# Side-chain variants of a minibinder against a PIN domain-containing protein

Target, a PIN domain-containing protein from Alphaproteobacteria: MLLDTHAALWWWRDPPRLSAAATAAIAESADVAVSIVSALEIAIKWRTGKLAMLDDPVVNYPKLMAANGFASLAIAETHALAVALLPTDHRDPFDRLIAAQALAEGLIVVTRDPVFRNFGCKVLW

Starting design, an 87-residue minibinder: QSAEANMTPEERQARWRRREQARLDFLKYEVERLKELLEEIERELAENAGDPERRAELERKREEALRALKHTQRFVRDLEAEIRARQ

Predicted starting complex, target first:
């Protein structure tokens, strides 16, 4: 499964924001991934003051990934180019790239955001 | 996911516990960081008694840190209770 950025942040810092199904899946699944795109999004938003949930992400993000045994999903050329094939023109480029990665890798996205279904992803919430 | 299909109930419970414990450990670390931040703010307030603008800034920071500490402590208690309930 692939967590979107907010699902990962809520897992670490705001547990009540997760659904019961998302919480159970993240806690128990053998294969939990977070995109490197989410690390980029967190870093940009923290620097610009738009994210306060995770202090000092340069230090804390890699620690949390390792402690939870979450895999980091790198951006492949196929992921980046698959963005061109998404069925809707929208929005946050981070969401678009995460959706393209999930489709290319055949991953279920753990997300509250309905846009991922619009991109054609399988969603868990 | 093939790995998911091959896990025993015991392996699944162990993974759950490890991940919940990692979450708990991070929240506990945040509690201690916020306590240290509050001690620092108190020292700065004492050092800047004659500077109203700096004091106002420090008082806002103190209020934010106290609120964050209260919320984080609640998450620690809730998560400890959840881990205990599933033993």
């Amino acid at each position: 499964m692939l967590l979107d950025t907010h699902a990962a942040l809520w897992w670490w810092r705001d547990p009540p924001r997760l659904s019961a199904a998302a919480t159970a899946a993240i806690a128990e699944s053998a294969d939990v991934a977070v995109s490197i795109v989410s690390a980029l999004e967190i870093a940009i938003k923290w620097r610009t003051g738009k994210l306060a949930m995770l202090d000092d992400p340069v230090v804390n993000y890699p620690k949390l990934m390792a402690a939870n045994g979450f895999a980091s999903l790198a951006i492949a050329e196929t992921h980046a180019l698959a963005v061109a094939l998404l069925p809707t023109d929208h929005r946050d480029p981070f969401d678009r790239l995460i959706a393209a990665q999930a489709l290319a890798e055949g991953l279920i996205v753990v997300t509250r955001d309905p846009v991922f279904r619009n991109f054609g992803c399988k969603v868990l919430w | 996911q093939s790995a998911e299909a091959n896990m025993t109930p015991e392996e699944r419970q162990a993974r759950w516990r490890r991940r919940e414990q990692a979450r708990l450990d991070f929240l506990k670390y945040e509690v201690e960081r916020l306590k240290e931040l509050l001690e620092e703010i108190e020292r700065e307030l004492a050092e800047n008694a004659g500077d109203p603008e700096r004091r106002a800034e420090l008082e806002r920071k103190r209020e934010e840190a106290l609120r964050a500490l209260k919320h984080t402590q609640r998450f620690v208690r809730d998560l400890e209770a959840e881990i205990r309930a599933r033993q």

The binder meets the target mainly through its second helix. The site runs from target Ile26–Ala30, past Trp11–Pro16 and Asn60–Phe70, to the loop containing Leu54 and Asp55. All structures and binding effects described here are computed, not measured. Each variant is built on, and compared with, the working design, meaning the highest-ranked sequence up to that point.

## Arg33Trp

Arg33Trp, in helix 2, is predicted to bind far better and becomes the working design. Arginine forms a salt bridge with target Asp55; tryptophan hydrogen-bonds to that residue and also lies against target Met53 and Leu54. Nearby, binder Tyr29 gains a hydrogen bond to Asp55, binder Leu34 reaches Met53, and binder Phe26 trades target Leu54 for Trp12. The indole probably suits this loop because it covers nonpolar surface while still offering a hydrogen-bond donor.

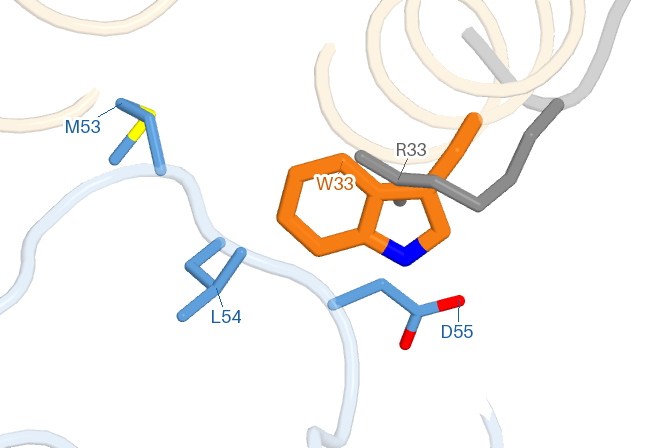
Arg33Trp beside target Met53, Leu54 and Asp55, with the old side chain gray, the new one orange and target residues blue. Only one of the repeated predictions is pictured each time, with dashes for its possible hydrogen bonds; the text goes by what most predictions agree on, which may be fewer bonds.

## Arg23Leu/Trp33Met

This pair of helix 2 swaps ranks far worse. It removes the arginine resting on target Trp11 and Pro15 and the indole covering target Met53–Asp55, and no reliable bound arrangement emerges. Both replacements are hydrophobic but lack a side-chain hydrogen-bond donor; either could be responsible.

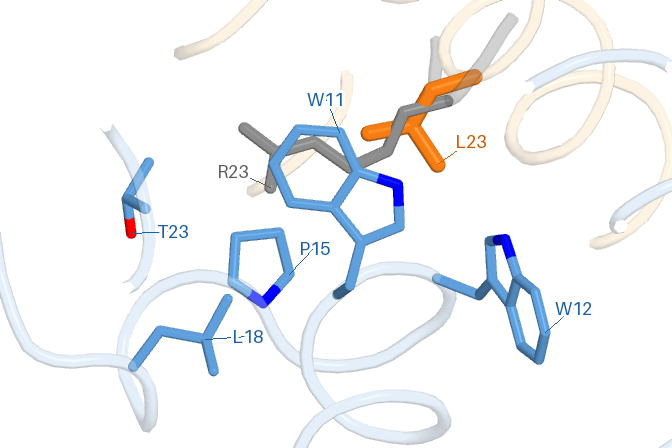
Arg23Leu overlaid on the working design's pose, near target Trp11, Trp12 and Pro15.

## Leu27Glu/Ala65His

Leu27Glu/Ala65His is predicted to bind far worse. Binder Leu27, in helix 2, only grazes target Trp12, Arg13 and Pro15, while binder Ala65, in helix 3, grazes target Met53. The variant cannot be placed with confidence, and such marginal contacts do not explain so large a drop.

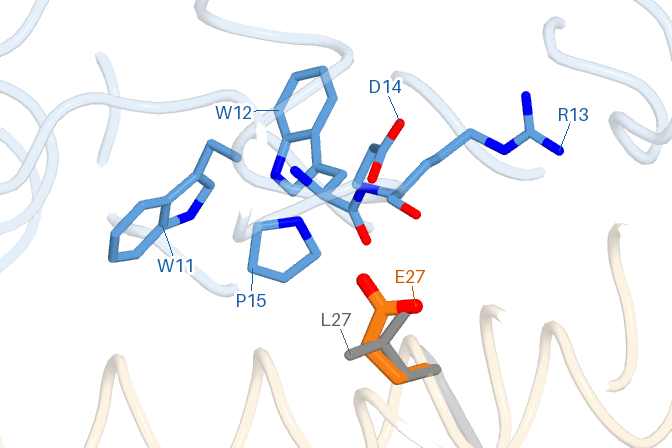
Leu27Glu overlaid on the working design's pose, beside target Trp11–Pro15.

## Arg15Met/Ala22Tyr

With Arg15Met/Ala22Tyr in helix 2, the design ranks far lower. Binder Arg15 lies along target Glu28–Ala30, and binder Ala22 sits against target Ala67. The variant's binding geometry is uncertain. Losing a positive charge near Glu28, or forcing a ring into an alanine's space, could account for the result.

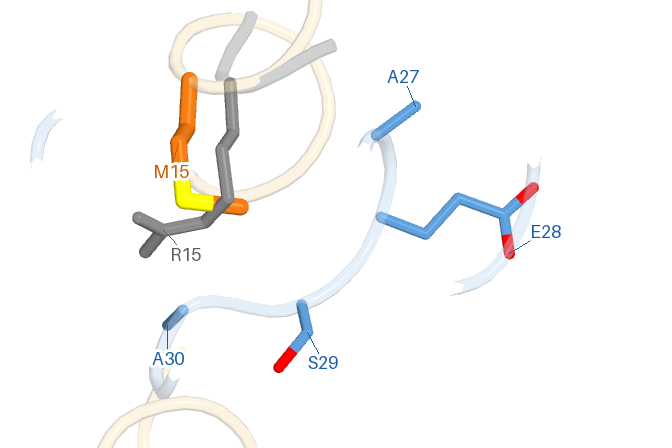
Arg15Met beside target Ala27, Glu28, Ser29 and Ala30.

## Ala65Val/Ala68Ser

These helix 3 swaps rank worse. Binder Ser68 keeps alanine's contact with target Met53, whereas Val65 makes no lasting target contact. Binder Leu34 and Leu37 both lose Met53, although binder Phe26 and Glu30 gain packing against target Arg13, and Phe26 against target Leu54. A looser hydrophobic cluster around the methionine is a plausible cause.

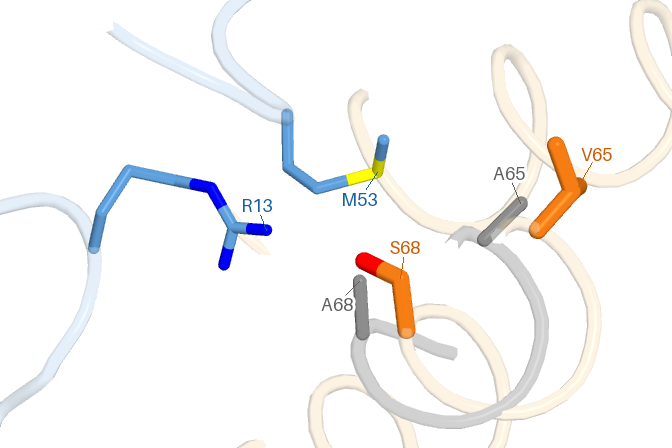
Ala65Val and Ala68Ser with target Arg13 and Met53.

## Arg15Tyr

Arg15Tyr alone is predicted to bind far worse. The arginine follows target Glu28, Ser29 and Ala30, and with tyrosine no dependable complex is obtained. Together with the methionine variant, this suggests that the acidic, polar edge of the site prefers a flexible, positively charged side chain.

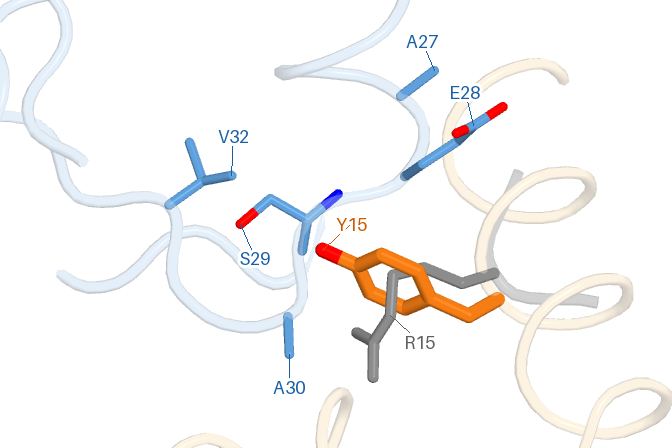
Arg15Tyr overlaid on the working design's pose, near target Ala27–Ala30 and Val32.

## Phe26Tyr/Glu30Val

Phe26Tyr/Glu30Val, in helix 2, ranks far lower. In the working design, Phe26 nestles among target Trp12, Asn60 and Leu64, and binder Glu30 forms a salt bridge with target Arg13. The variant adds a hydroxyl to the ring and removes the charge. It has no trustworthy pose, and this comparison cannot separate the swaps.

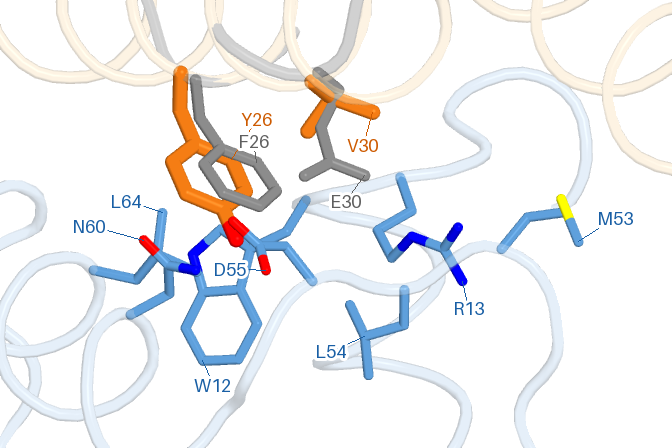
Phe26Tyr and Glu30Val overlaid on the working design's pose, with target Trp12, Arg13, Asn60 and Leu64.

## Ala22Tyr/Glu30Trp

This variant is predicted to bind far worse. Large aromatics replace both the alanine facing target Ala67 and the glutamate paired with target Arg13, leaving the binder's placement unresolved. Crowding, the missing salt bridge or both may be responsible.

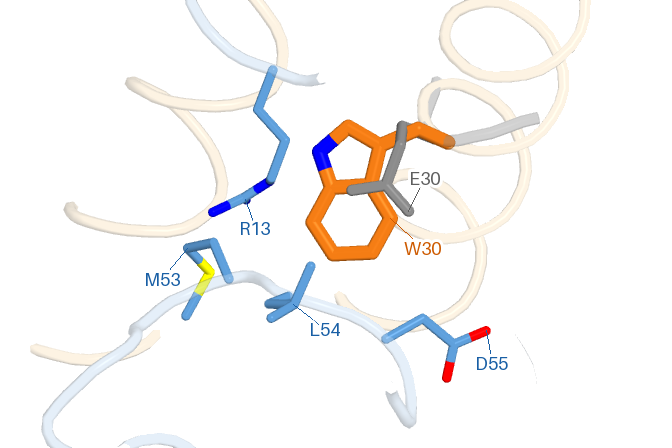
Glu30Trp overlaid on the working design's pose, near target Arg13 and Met53–Asp55.

## Glu30Val/Phe75Leu

Glu30Val/Phe75Leu ranks far worse. Besides removing the acidic partner of target Arg13, it replaces the helix 3 ring that covers target Asp14, Pro15 and Pro16. Aromatic faces generally pack well on proline, so leucine may add to the loss, but no convincing complex is available to show this.

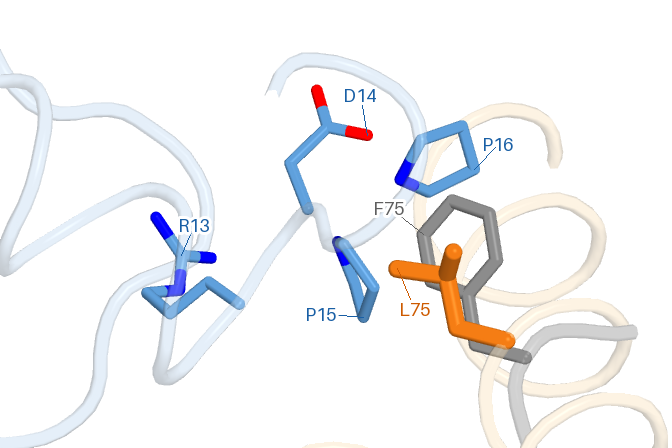
Phe75Leu overlaid on the working design's pose, beside target Arg13–Pro16.

## Glu4Asp/Glu20Gln

Glu4Asp/Glu20Gln is predicted to bind better, and both swaps are carried forward. In helix 1, Asp4 keeps glutamate's packing against target Ser29 and its hydrogen bond to the Ala30 backbone, and adds a hydrogen bond to Ser29. In helix 2, Glu20 brushes target Trp11 and Ala27, and Gln20 only Trp11. The shorter acid may fit this loop more neatly, though neutralizing position 20 could also contribute.

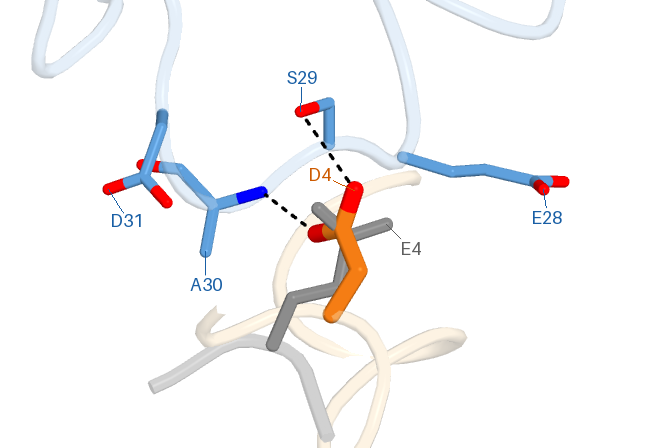
Glu4Asp beside target Glu28, Ser29, Ala30 and Asp31.

## Arg23Met/Arg86His

Replacing these two arginines gives a design that ranks far lower. Binder Arg23 hydrogen-bonds to the backbone of target Trp11 and rests on Trp11 and Pro15, whereas Arg86, near the binder's C terminus, hardly reaches target Glu28. The variant cannot be positioned reliably. Position 23 is the likelier cause, since methionine cannot supply that hydrogen bond.

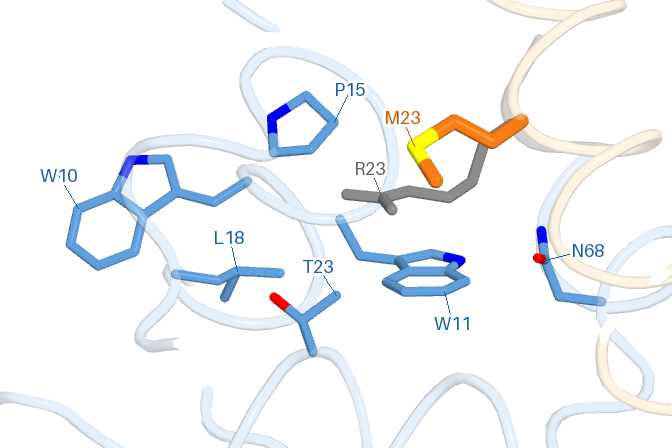
Arg23Met among target Trp10, Trp11, Pro15 and Leu18.

## Arg18Ile/Glu64Ile

Arg18Ile/Glu64Ile ranks lower. In helix 2, Arg18 has no persistent target contact and Ile18 only skims target Ala67. In helix 3, Ile64 touches target Met53, as glutamate does. Binder Glu30 gains packing against target Arg13 but also comes close to target Asp55, so like-charge repulsion may outweigh the little that the isoleucines add.

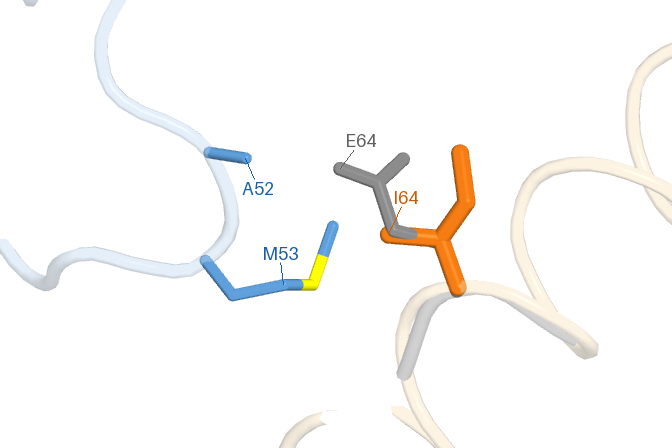
Glu64Ile beside target Ala52 and Met53.

## Glu30Val

On its own, Glu30Val is predicted to bind far worse. Valine still touches target Arg13 but cannot form the salt bridge. A new hydrogen bond from binder Thr72 to Arg13 and a salt bridge from binder Arg86 to target Glu28 do not compensate. The charge pair at position 30 therefore appears important, and this swap could suffice to explain both earlier variants containing it.

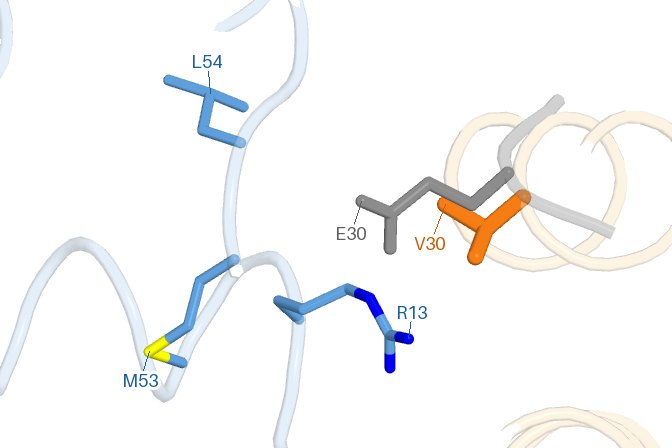
Glu30Val with target Arg13, Met53 and Leu54.

## Trp16His

Trp16His, in helix 2, ranks about the same, and the working design keeps tryptophan. Histidine preserves the packing against target Ala27 and Glu28, with a backbone hydrogen bond to Ala27 and a hydrogen bond to Glu28. Binder Arg15 also bonds to the Glu28 backbone, but binder Asp4 approaches the like-charged target Asp31. These gains and costs may cancel.

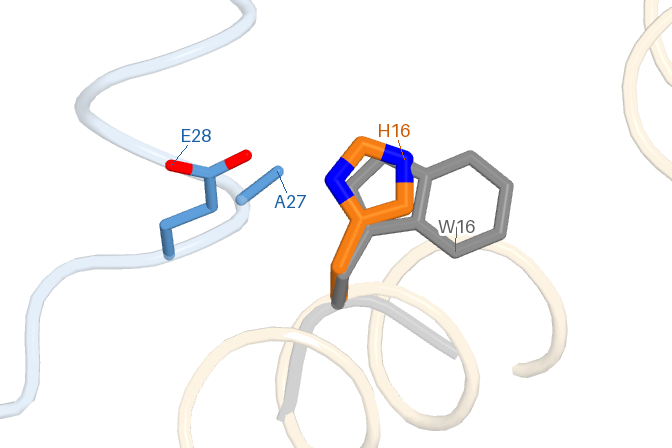
Trp16His beside target Ala27 and Glu28.

## Ala3Pro/Arg23Gln

Ala3Pro/Arg23Gln ranks far worse. In helix 1, the backbone hydrogen bond between Ala3 and target Asp31 gives way to packing against target Ala30 and Asp31; proline has no backbone NH to donate. Binder Gln23 reproduces arginine's contacts with target Trp11 and Pro15, hydrogen bond included, but carries no charge. Either the lost backbone bond or the lost charge might matter.

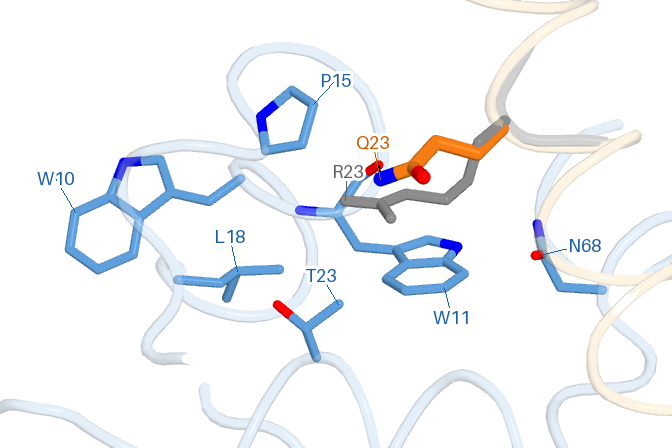
Arg23Gln among target Trp10, Trp11, Pro15 and Leu18.

## Met7Gln/Leu27Phe

This combination is predicted to bind far worse. In the binder's first connecting loop, Gln7 replaces methionine's glancing contacts with a hydrogen bond to the target Glu28 backbone. Position 27 shifts from target Arg13 to Pro15. Binder Arg15 and Arg86 gain interactions with Glu28, but binder Phe26 loses target Trp12, Tyr29 loses its hydrogen bond to target Asp55, and Trp33 loses target Met53. The gains at one end of the site may come from a shift that loosens the other.

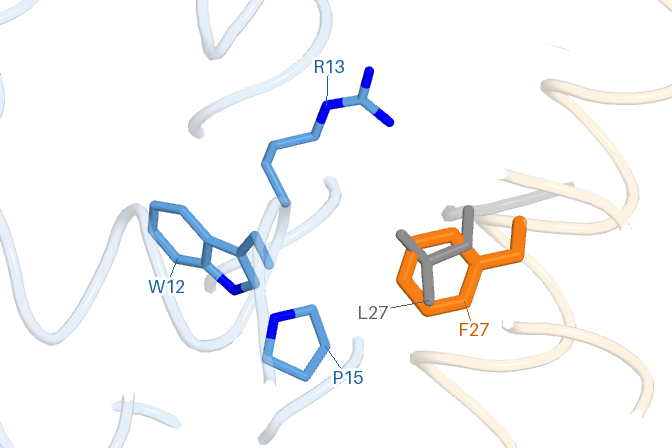
Leu27Phe with target Trp12, Arg13 and Pro15.

## Gln1Ser/Phe26Tyr

Gln1Ser/Phe26Tyr ranks higher, and both swaps join the working design. Tyr26 keeps phenylalanine's packing against target Trp12, Asn60 and Leu64. At the binder's N terminus, Ser1 just reaches target Asp31, whereas glutamine has no stable contact. Binder Arg18 gains a hydrogen bond to the target Ala66 backbone, and binder Arg86 a salt bridge with target Glu28. The benefit may be indirect and cannot be assigned to either swap, but tyrosine is evidently tolerated with Glu30 in place.

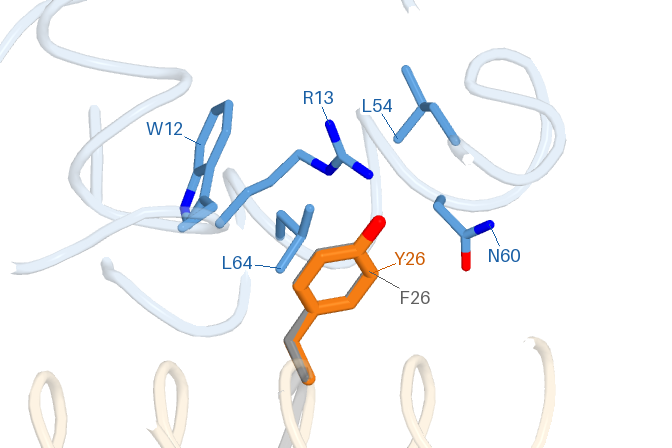
Phe26Tyr among target Trp12, Arg13, Leu54, Asn60 and Leu64.

## Arg19Tyr/Glu30Asp

With Arg19Tyr/Glu30Asp in helix 2, the design is predicted to bind far worse. Binder Arg19 hydrogen-bonds to the backbones of target Ile26, Ser29 and Asn68 while lying against Trp11, Ala27 and Phe70. No credible pose is found for the variant. Tyrosine is unlikely to reproduce that network, and aspartate may be too short to pair well with target Arg13.

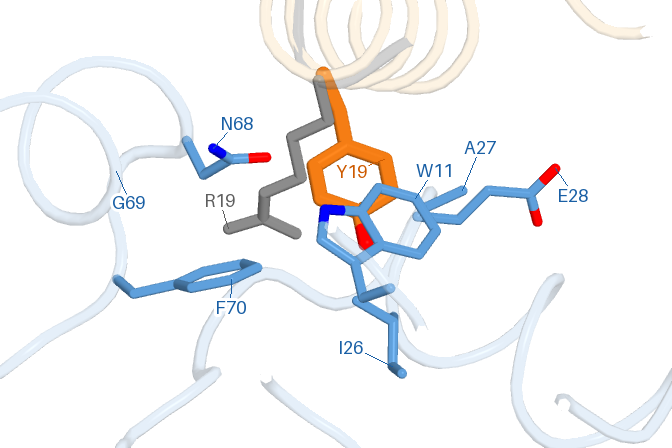
Arg19Tyr overlaid on the working design's pose, near target Trp11, Ile26, Ala27, Asn68 and Phe70.

## Glu30Trp/Lys61Val

Glu30Trp/Lys61Val ranks far lower. Trp30 spreads over target Arg13 and Met53–Asp55 at the expense of the salt bridge, and Val61, in helix 3, gives up lysine's faint contact with Met53. Despite some new packing elsewhere, binder Tyr29 loses its packing against Asp55, binder Trp33 its hydrogen bond to Asp55, and binder Leu34 its contact with Met53. Beyond removing a charge, the indole probably disturbs its neighbors.

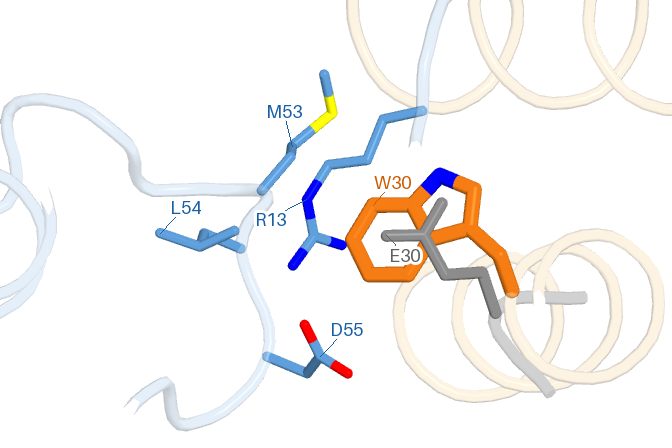
Glu30Trp beside target Arg13, Met53, Leu54 and Asp55.

## The highest-ranked design

The best design overall carries Gln1Ser/Glu4Asp/Glu20Gln/Phe26Tyr/Arg33Trp and is predicted to bind far better than the starting design.

Final sequence: SSADANMTPEERQARWRRRQQARLDYLKYEVEWLKELLEEIERELAENAGDPERRAELERKREEALRALKHTQRFVRDLEAEIRARQ

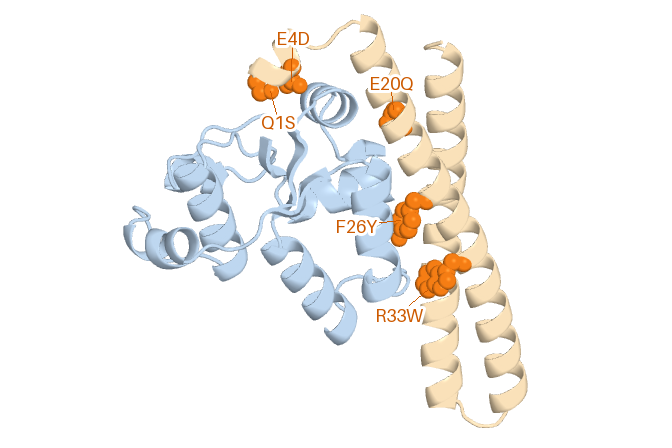
The final complex, with the target pale blue, the binder pale orange and side chains that differ from the start as orange spheres.

## What the target favors

The predictions favor a helix 2 that combines aromatic packing with well-placed charges. The clearest gain is tryptophan at binder position 33, which covers target Met53–Asp55 and hydrogen-bonds to Asp55, supported by binder Tyr29, Leu34, Leu37 and Ala68. Single swaps also support glutamate at position 30, opposite target Arg13, and arginine at position 15, along target Glu28–Ala30.

Contacts and paired swaps argue, less directly, for keeping binder Arg19 and Arg23 as donors to the target backbone, a small residue at 22 against target Ala67, and aromatic rings at 26 and 75. Aspartate fits at binder position 4, and position 16 accepts tryptophan or histidine.

The predictions disfavor trading the charges at binder positions 15 and 30 for hydrophobic bulk, even where packing increases. More tentatively, they advise against larger side chains at 22 and 27, and against changes that loosen the binder's hold on target Met53 and Asp55.